Target, a regucalcin-like protein from Marmotini (possibly a single domain of it): MGQVEWAAWLDRDKPHNRFNDGKVDTNGRFVAGTMPEASAPGMWEPGQGSLYTLFADRSVVRQLDQLGIHNGLDWSLDHRTLYHVDSLDYSVRAYDYDVQTGGLGSGRHC

Starting binder, a nanobody (VHH) of 123 residues: QVQLVESGGGLAKPGGSLRLSCVATGTTSSFYAMGWYRQAPGKDRELVAEIVGEDVLNYADSVKGRFTISRDDAKNAVYLQMSDLKSEDTAVYYCNILRLYSEDGRLGILLYWGQGTRVTVSS

Predicted structure:
């Protein structure tokens, strides 16, 4: 008989959140965003999303919170910058990305 | 309900080959990572090989160049081609899958383990 277990239980205080977008870096870390379900057609409560990194040892770190709707993640060619698109506030932000640790630095509007 | 069905284990001689298969049934949800761990008697379970996302591959140093992991998304399957087998490869091999889960007001990452398939390498 196989087994199932939670590797991580995320956004416990937000029962209407779900995964929206995610991407794997060159070291096998999974960067994934959460967002709320629409409260009405075309309407989302702001500030409910988070960005998480799942590491190879299965630990999970919340990198960012109070995000809107994740609509794109990508790294620069040298992987030193992570770009994040938020469709709710119509922004693209760039974050310094530490390839050694998977950590995010300060963000800036593009 | 996700179930993992493993196959392909058995007895091999040194230098031989085996191909392990693992098929996930019971859902069409995307899997974040798929792979193989092994546990020899008296030892801790160790990673053998895994696929993370679409194409990030990780192998244990002890199997690099001898084992190849691959996937077939249409069948929800992951495979481990084992070549140049050695006695130290003797272990129970477990399929492992990580799944993104968003249902019933709960959100997270679920970890699934198969029942294991035994590989024995002896002359």
């Amino acid at each position: 008989m196989g087994q199932v277990e939670w590797a991580a239980w995320l956004d416990r205080d937000k029962p209407h959140n779900r995964f929206n977008d995610g991407k794997v870096d060159t070291n096998g870390r999974f960067v994934a965003g959460t967002m709320p379900e629409a409260s009405a057609p075309g309407m989302w409560e702001p500030g409910q999303g988070s960005l998480y990194t799942l590491f190879a040892d299965r630990s999970v770190v919340r990198q960012l919170d109070q995000l809107g709707i994740h609509n794109g993640l990508d790294w620069s060619l040298d992987h030193r910058t992570l770009y994040h698109v938020d469709s709710l506030d119509y922004s693209v932000r760039a974050y310094d990305y530490d390839v050694q640790t998977g950590g995010l630095g300060s963000g800036r509007h593009c | 309900q996700v179930q993992l069905v493993e196959s392909g284990g058995g007895l091999a001689k040194p230098g031989g080959s085996l191909r392990l298969s693992c098929v996930a049934t019971g859902t069409t949800s995307s899997f974040y990572a798929m792979g193989w761990y092994r546990q020899a008697p008296g030892k801790d379970r160790e990673l053998v090989a895994e696929i993370v996302g679409e194409d990030v591959l990780n192998y244990a140093d002890s199997v690099k160049g001898r084992f190849t992991i691959s996937r077939d998304d249409a069948k929800n399957a992951v495979y481990l081609q084992m070549s140049d087998l050695k006695s130290e490869d003797t272990a129970v091999y477990y399929c492992n899958i990580l799944r993104l889960y968003s249902e019933d007001g709960r959100l997270g990452i679920l970890l699934y383990w198969g029942q294991g398939t035994r590989v024995t390498v002896s002359s």

Residues are numbered sequentially along each chain rather than by an antibody scheme, and belong to the binder unless marked as the target's. All structures and binding outcomes were computational predictions, and none was measured.

The site was made up mostly of strands. CDR3 and the adjoining framework ran alongside target Q3 to L10, pairing backbone to backbone, and also reached target N17, R18, F19 and T34. CDR1 and CDR2 met a patch around target V24, G28, F30 and L54, while Y37 and N96 hydrogen-bonded to target R58. The starting design served as the first running best.

## Round 1

The edits were V56A+S102I+G105S+G108S. V56 had packed on target V24, and S102 had touched target R18 and hydrogen-bonded to the backbone of target F19. G105 had grazed target P15, and G108 had lain lightly against target W6, A8, W9, L10 and F19.

Predicted binding was greatly reduced, and no reliable pose emerged. Losing the S102 hydroxyl or crowding position 108 may have contributed, but the edits could not be separated.

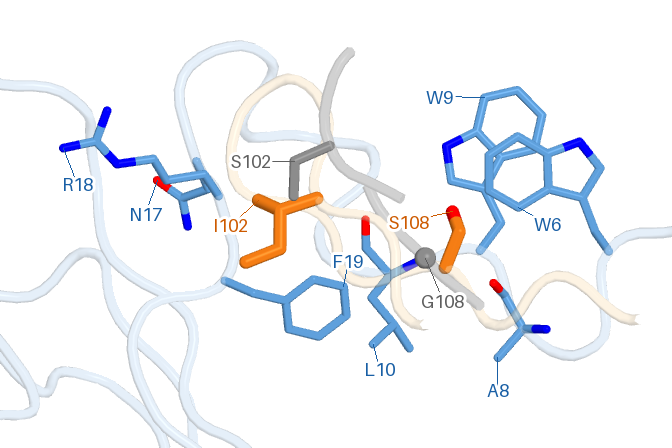
G108S and S102I overlaid on the earlier pose near target W6, W9, R18 and F19, with old side chains gray, new ones orange and target residues blue. Here and below, any dashes link polar atoms that lie close in one sampled model; the discussion ignores those that don't recur across predictions.

## Round 2

In G105D+I109R, the glycine beside target P15 became acidic and I109 became basic. I109 had paired with the backbone of target A7 and A8 and packed on target A7 and L54.

The variant came out far behind in the prediction and could not be placed with confidence. Arginine plausibly forced a charge into a nonpolar contact, although G105D may have shared the cost.

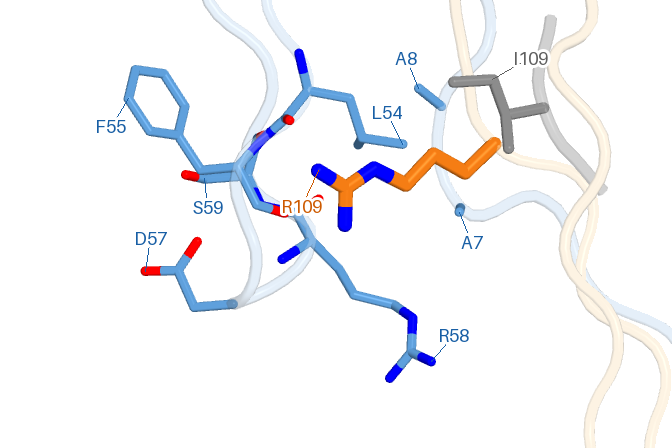
I109R overlaid on the earlier pose, with target A7, A8, L54 and R58.

## Round 3

Y32L+L98V shortened two side chains. Y32 had packed on target F30 and L54 and hydrogen-bonded to the backbone of target G28 and F30, while L98 had rested on target R58.

The predicted effect was positive, and both edits entered the running best. L32 still met target F30, and V98 still met target R58. Y37 and N58 gained hydrogen bonds to the backbone of target A56 and N27, respectively, though S102 lost its hold on target R18 and F19. The smaller residues may have let this face settle more comfortably.

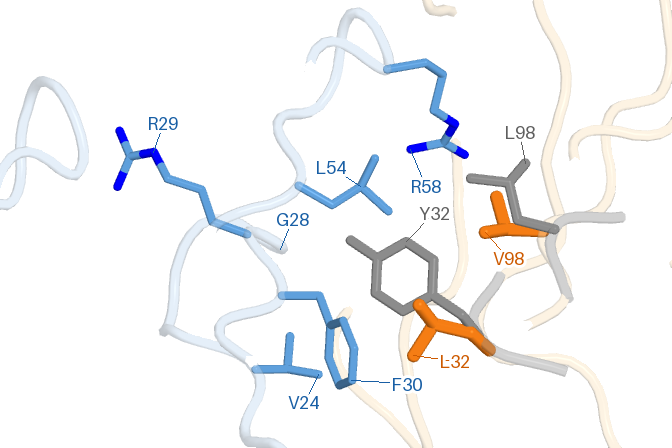
Y32L and L98V, with target G28, F30, L54 and R58.

## Round 4

G108L+Y112A added a side chain at the glycine facing target W6 and W9 and trimmed the tyrosine that had packed on target V4.

This design underperformed the running best in silico. L108 packed on both tryptophans, but Y101 and R106 lost target W6, and A112 hardly reached target V4. The leucine appeared to displace existing packing, and removing the ring may have added to the loss.

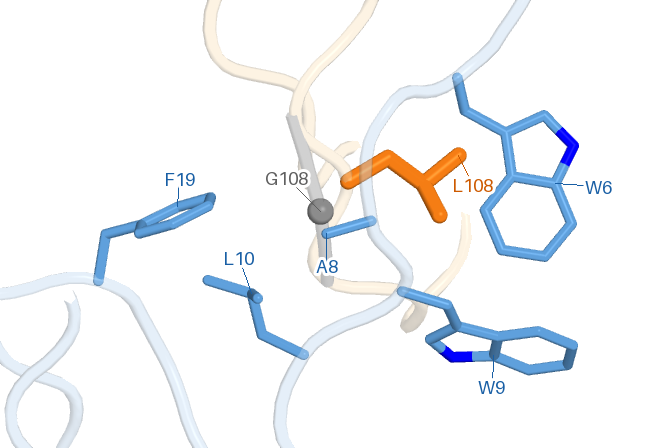
G108L, with target W6, A8, W9, L10 and F19.

## Round 5

L32Y+G108S restored the original tyrosine in place of the leucine on target F30 and put serine at the glycine near target W6.

The variant was predicted to bind far worse. Y32 packed on target V24 and F30, while N58 lost its bond to target N27. S108 touched target W6, and Y101 again lost that residue. This suggested that even a small side chain at 108 was disruptive, although the tyrosine's share was unresolved.

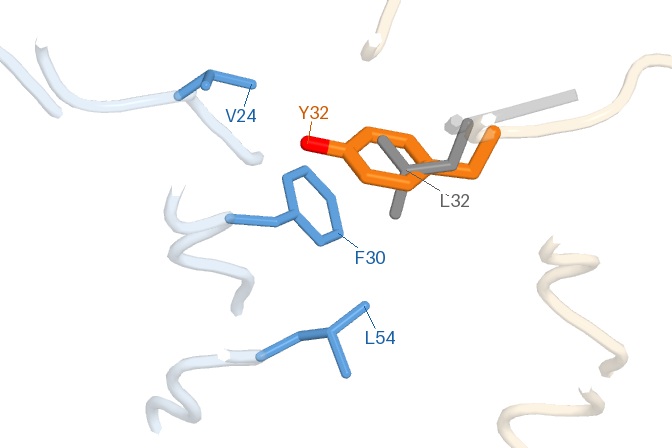
L32Y, with target V24, F30 and L54.

## Round 6

I109M+L111P altered two strand-pairing residues. The I109 side chain had packed on target A7, L54 and V60. L111 had paired with the backbone of target E5 and packed on target E5, A7 and R58.

The predicted effect was strongly negative, leaving no dependable pose. Proline lacks a backbone NH and fits poorly within a strand, so broken pairing was the likeliest cause. Methionine's own effect remained unknown.

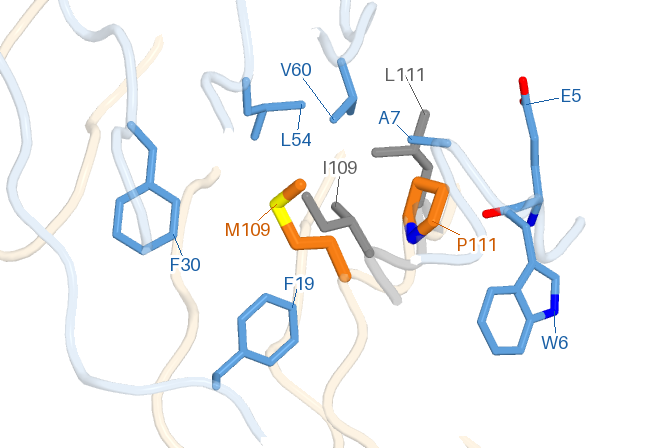
I109M and L111P overlaid on the earlier pose, with target E5, A7, L54 and V60.

## Round 7

Y101W+L111I enlarged the ring that had packed on target W6 and changed the branching of the leucine on target E5, A7 and R58.

The pair came out behind in the prediction. W101 and I111 touched the same residues as their predecessors, and the backbone pairing persisted, so the contacts did not explain the decline.

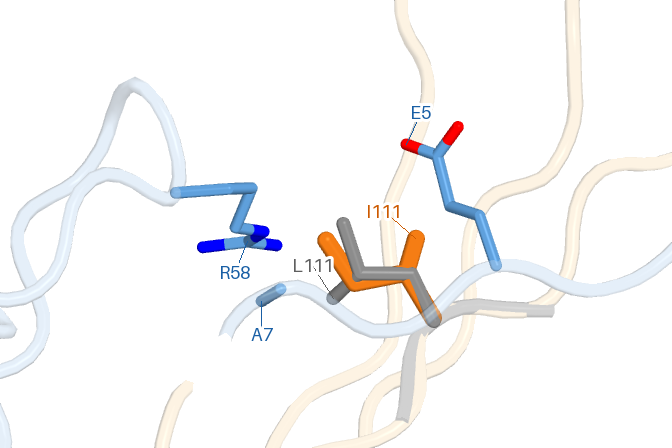
L111I, with target E5, A7 and R58.

## Round 8

The edits were E50Q+N58H+L111V+Y112L. E50 had formed a salt bridge with target R58, and N58 had hydrogen-bonded to the backbone of target N27. L111 had packed on target E5, A7 and R58, and Y112 on target V4.

Predicted binding was reduced. Q50 offered target R58 only a hydrogen bond, V111 kept its backbone pairing but lost its packing, and H58 and L112 made just glancing contact. The loss was probably spread over several weakened interactions, including those around target R58.

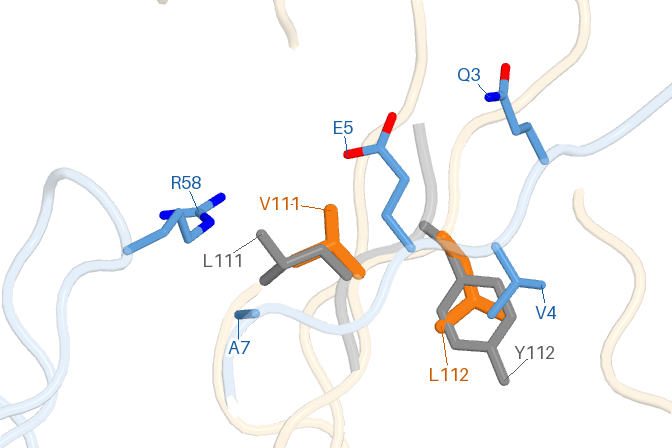
L111V and Y112L, with target V4, E5, A7 and R58.

## Round 9

V98F+L110I replaced the valine on target R58 and the leucine on target W6.

The design was predicted to bind worse than the running best. I110 retained target W6, and F98 reached target L54 as well as R58. However, Y37 and N58 lost the backbone hydrogen bonds gained in round 3, and Y37 stopped packing on target R58. The large ring may have pushed this face outward, though L110I was not tested separately.

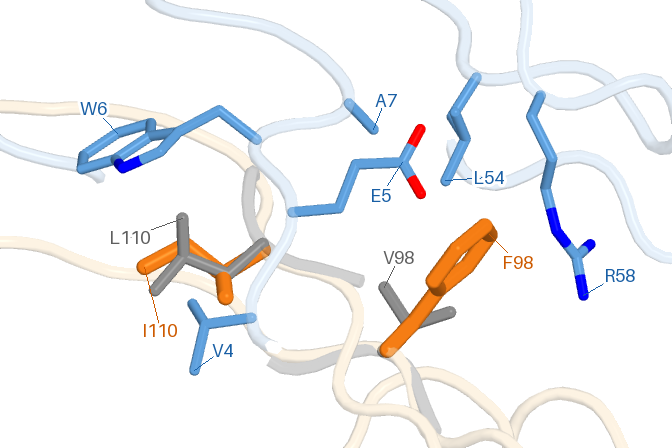
L110I and V98F, with target W6, L54 and R58.

## Round 10

L100V+L107I exchanged two leucines for beta-branched residues. L100 had packed on target F19 and F30. L107 had paired with the backbone of target L10 and packed against target L10, D11, N17, R18, F19 and T34.

Predicted binding was essentially unchanged, and the running best was retained. Both new residues kept the same partners, suggesting that these sites tolerated a modest change in aliphatic shape.

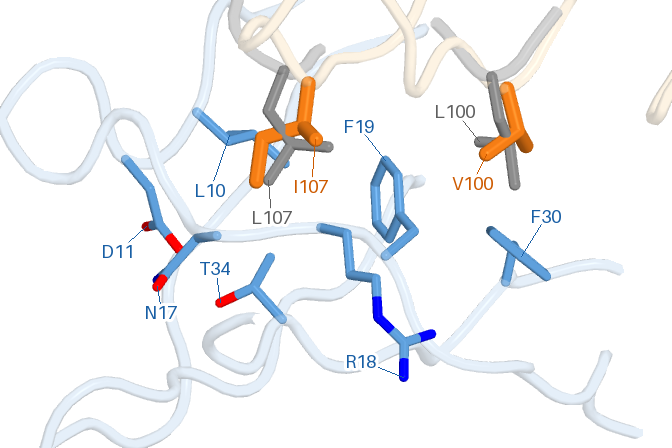
L107I and L100V, with target L10, N17, F19, F30 and T34.

## Round 11

L32I+S102E changed the leucine on target F30 and a serine that by then only brushed target R18.

The variant outperformed the running best in silico, and both edits were carried forward. E102 packed on target R18, formed a salt bridge with it and restored the hydrogen bond to the backbone of target F19. I32 stayed on target F30, while V98 gained target L54 and I109 gained target L10. Charge pairing was the most evident explanation, but L32I may also have helped.

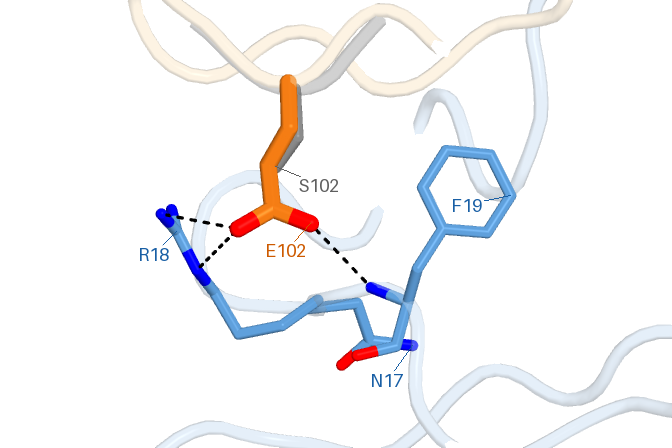
S102E, with target N17, R18 and F19.

## Round 12

G53R+G108N replaced two glycines in light contact with the target, G53 near target V24 and G108 near target W6 and W9.

Predicted binding was sharply reduced. R53 made a salt bridge with target D21, bonded to the backbone of target G22 and packed on target V24 and F30. N108 touched target W6, but Y101 and R106 lost it, and I109 lost target L54. Disruption around 108 probably outweighed whatever the arginine offered.

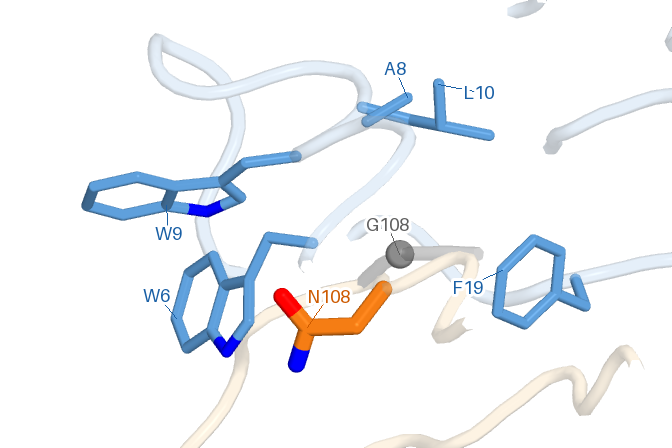
G108N, with target W6, A8, W9, L10 and F19.

## Round 13

The edits were I32Q+A33D+G108Y+L111M. I32 had packed on target F30, A33 had grazed target R58, G108 had faced target W6 and W9, and L111 had lain on target E5, A7 and R58.

The combination fell far behind in the prediction. Q32 kept target F30, but D33 found no stable partner. Y108 packed on target W9, M111 shifted from target A7 toward W6, and V98 lost target L54 and R58. A displaced CDR3 strand and an unpaired acid were both plausible causes.

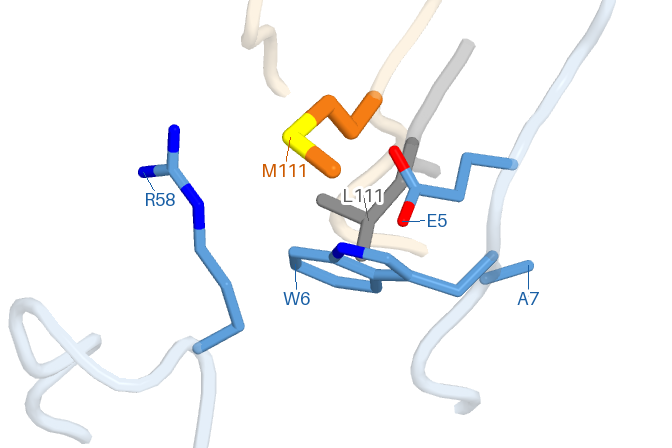
L111M, with target E5, W6, A7 and R58.

## Round 14

N58R+G105R introduced arginines at the asparagine bonded to the backbone of target N27 and at the glycine beside target P15.

The predicted effect was neutral, and the pair was not adopted. Binder R58 packed on target A56 but lacked the bond to target N27, while R105 packed on target P15 and hydrogen-bonded to target H16. Y37 lost target R58 and V98 lost target L54, so gains and losses may have cancelled.

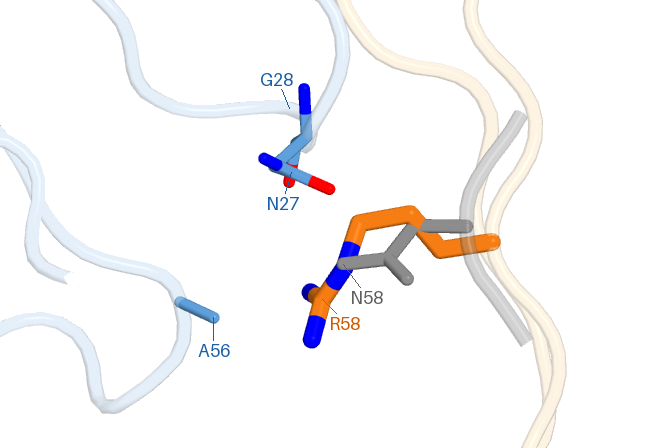
N58R, with target N27, G28 and A56.

## Round 15

V56F+N58R+L100E+G105R combined the same arginines, at the positions facing target N27 and P15, with edits to V56, which had packed on target V24, and L100, which had packed on target F19 and F30.

Predicted binding was improved, and all four edits joined the running best. F56 lay across target T26, N27 and G28. Binder R58 bonded to the backbone of target N27 and packed on target A56, despite nearing the like charge of target R58. E100 kept both phenylalanines, R105 met target P15, and I32 gained target L54, while Y37 lost its contacts.

Because the arginines alone had been neutral, the gain depended on adding V56F, L100E or both. The ring's broader contact with the target loop was the more apparent reason.

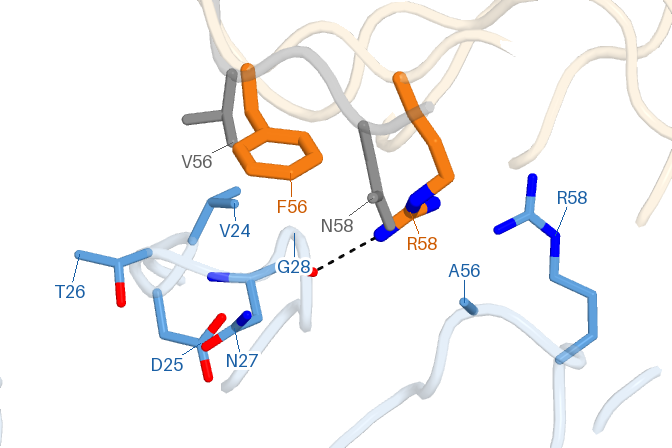
V56F and N58R, with target T26, N27, G28, A56 and R58.

## Round 16

E102I+R105G+R106Y+L107D rewrote the middle of CDR3. E102 had bridged to target R18, R105 had packed on target P15, and R106 on target W6 and W9. L107 had sat among target L10, N17, R18, F19 and T34.

The variant underperformed by a wide margin in silico. Y106 kept both tryptophans, but G105 scarcely touched the target, and I102 lost the salt bridge and hydrogen bond. D107 retained only its pairing and packing with target L10. Losing the charge pair and placing an acid in a partly hydrophobic pocket probably both hurt.

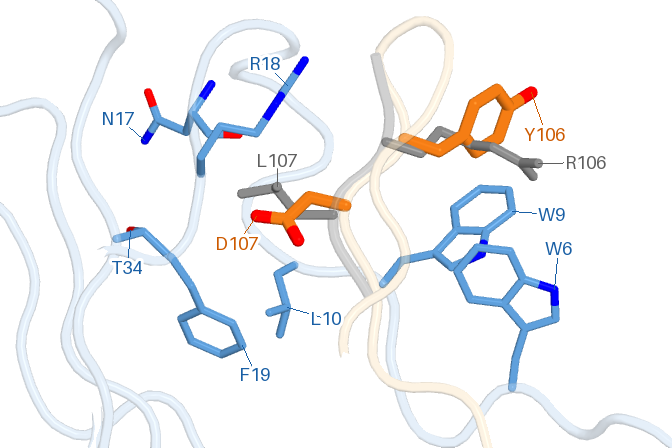
L107D and R106Y, with target W6, W9, L10, F19 and T34.

## Round 17

E100D+L107H shortened the glutamate on target F19 and F30 and replaced the leucine in the pocket lined by target L10, F19 and T34.

The design was predicted to bind much worse. D100 no longer reached target F30. H107 added a hydrogen bond to the backbone of target L10 but lost target F19 and T34. Since isoleucine had been tolerated and aspartate had accompanied a large loss, position 107 appeared to need aliphatic packing, although E100D may have contributed.

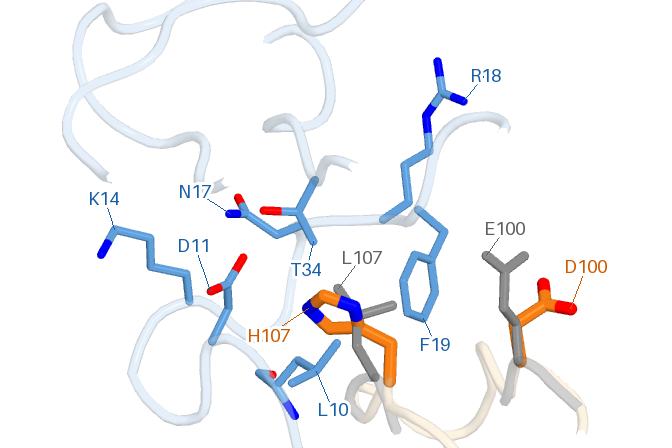
L107H and E100D, with target L10, N17, F19, F30 and T34.

## Round 18

L111T+Y112E placed polar residues where L111 had packed on target E5, A7 and R58, and Y112 on target V4.

The variant came out about level in the prediction, so the running best stood. T111 preserved the strand pairing, added a hydrogen bond to the backbone of target E5 and still touched target R58. E112 stayed on target V4. The extra bond may have offset the lost packing.

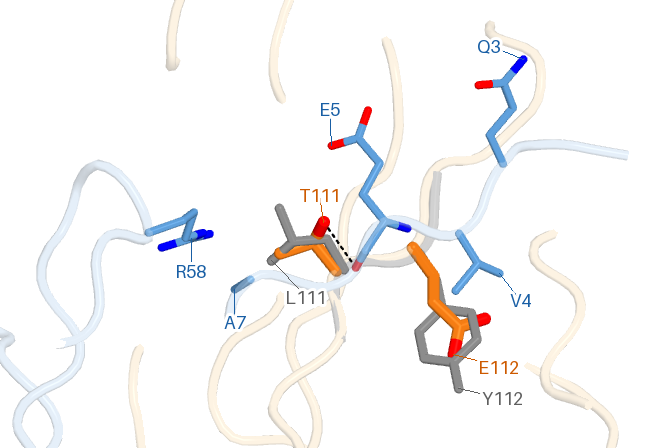
L111T and Y112E, with target V4, E5, A7 and R58.

## Round 19

V52H+F56T changed the valine on target V24 and the phenylalanine on target T26, N27 and G28.

The predicted effect was negative. H52 left target V24 to pack on target G28 and bond to its backbone. T56 only skimmed the loop, and binder R58 lost target N27 and A56. This was consistent with the ring helping to hold CDR2 in place, though V52H was not isolated.

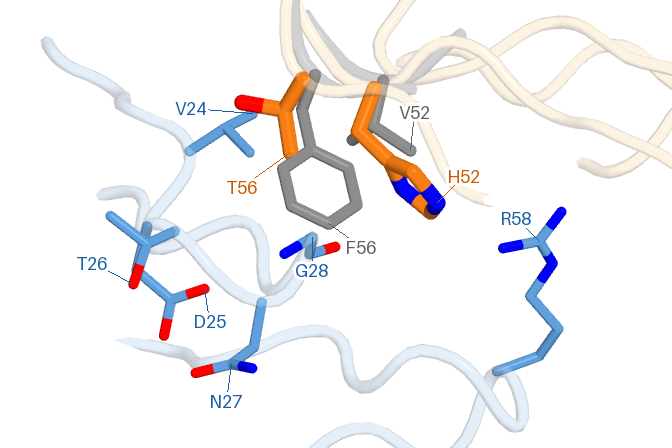
F56T and V52H, with target V24, T26, N27 and G28.

## The overall best design

The best design was that of round 15: QVQLVESGGGLAKPGGSLRLSCVATGTTSSFIAMGWYRQAPGKDRELVAEIVGEDFLRYADSVKGRFTISRDDAKNAVYLQMSDLKSEDTAVYYCNIVREYEEDRRLGILLYWGQGTRVTVSS

It differed from the start by Y32I+V56F+N58R+L98V+L100E+S102E+G105R. It was predicted to bind far better than the starting design, and its interface was modelled with confidence.

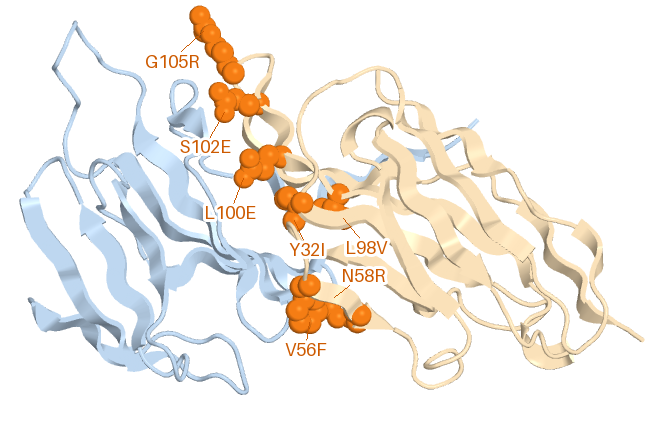
The whole final complex, with the target pale blue, the binder pale orange and side chains that differ from the start as orange spheres.

## What the predictions favored

The modelled interface rested on backbone pairing of L107, I109, L111 and W113 with target Q3 to L10. Along this strand, the predictions favored leucine or isoleucine at 107, glycine at 108 and the original isoleucine at 109. Every variant that replaced G108 fell behind, though each carried other edits. Y101, R106 and L110 packed around target W6, and positions 111 and 112 tolerated threonine and glutamate together.

Around the strand, the favored designs had glutamate at 102 for target R18 and at 50 for target R58, and an aromatic ring at 56 over target T26 to G28. They also had compact aliphatic residues at 32, near target F30 and L54, and at 98. Leucine, valine and glutamate at 100 could all span target F19 and F30, while the arginines at 58 and 105 showed no predicted benefit on their own.

The changes to avoid, judging from combined edits, were any side chain at 108, polar residues at 107, a charge at 109, proline at 111 and a bulky ring at 98. New contacts did not improve predicted binding when they came at the expense of established packing.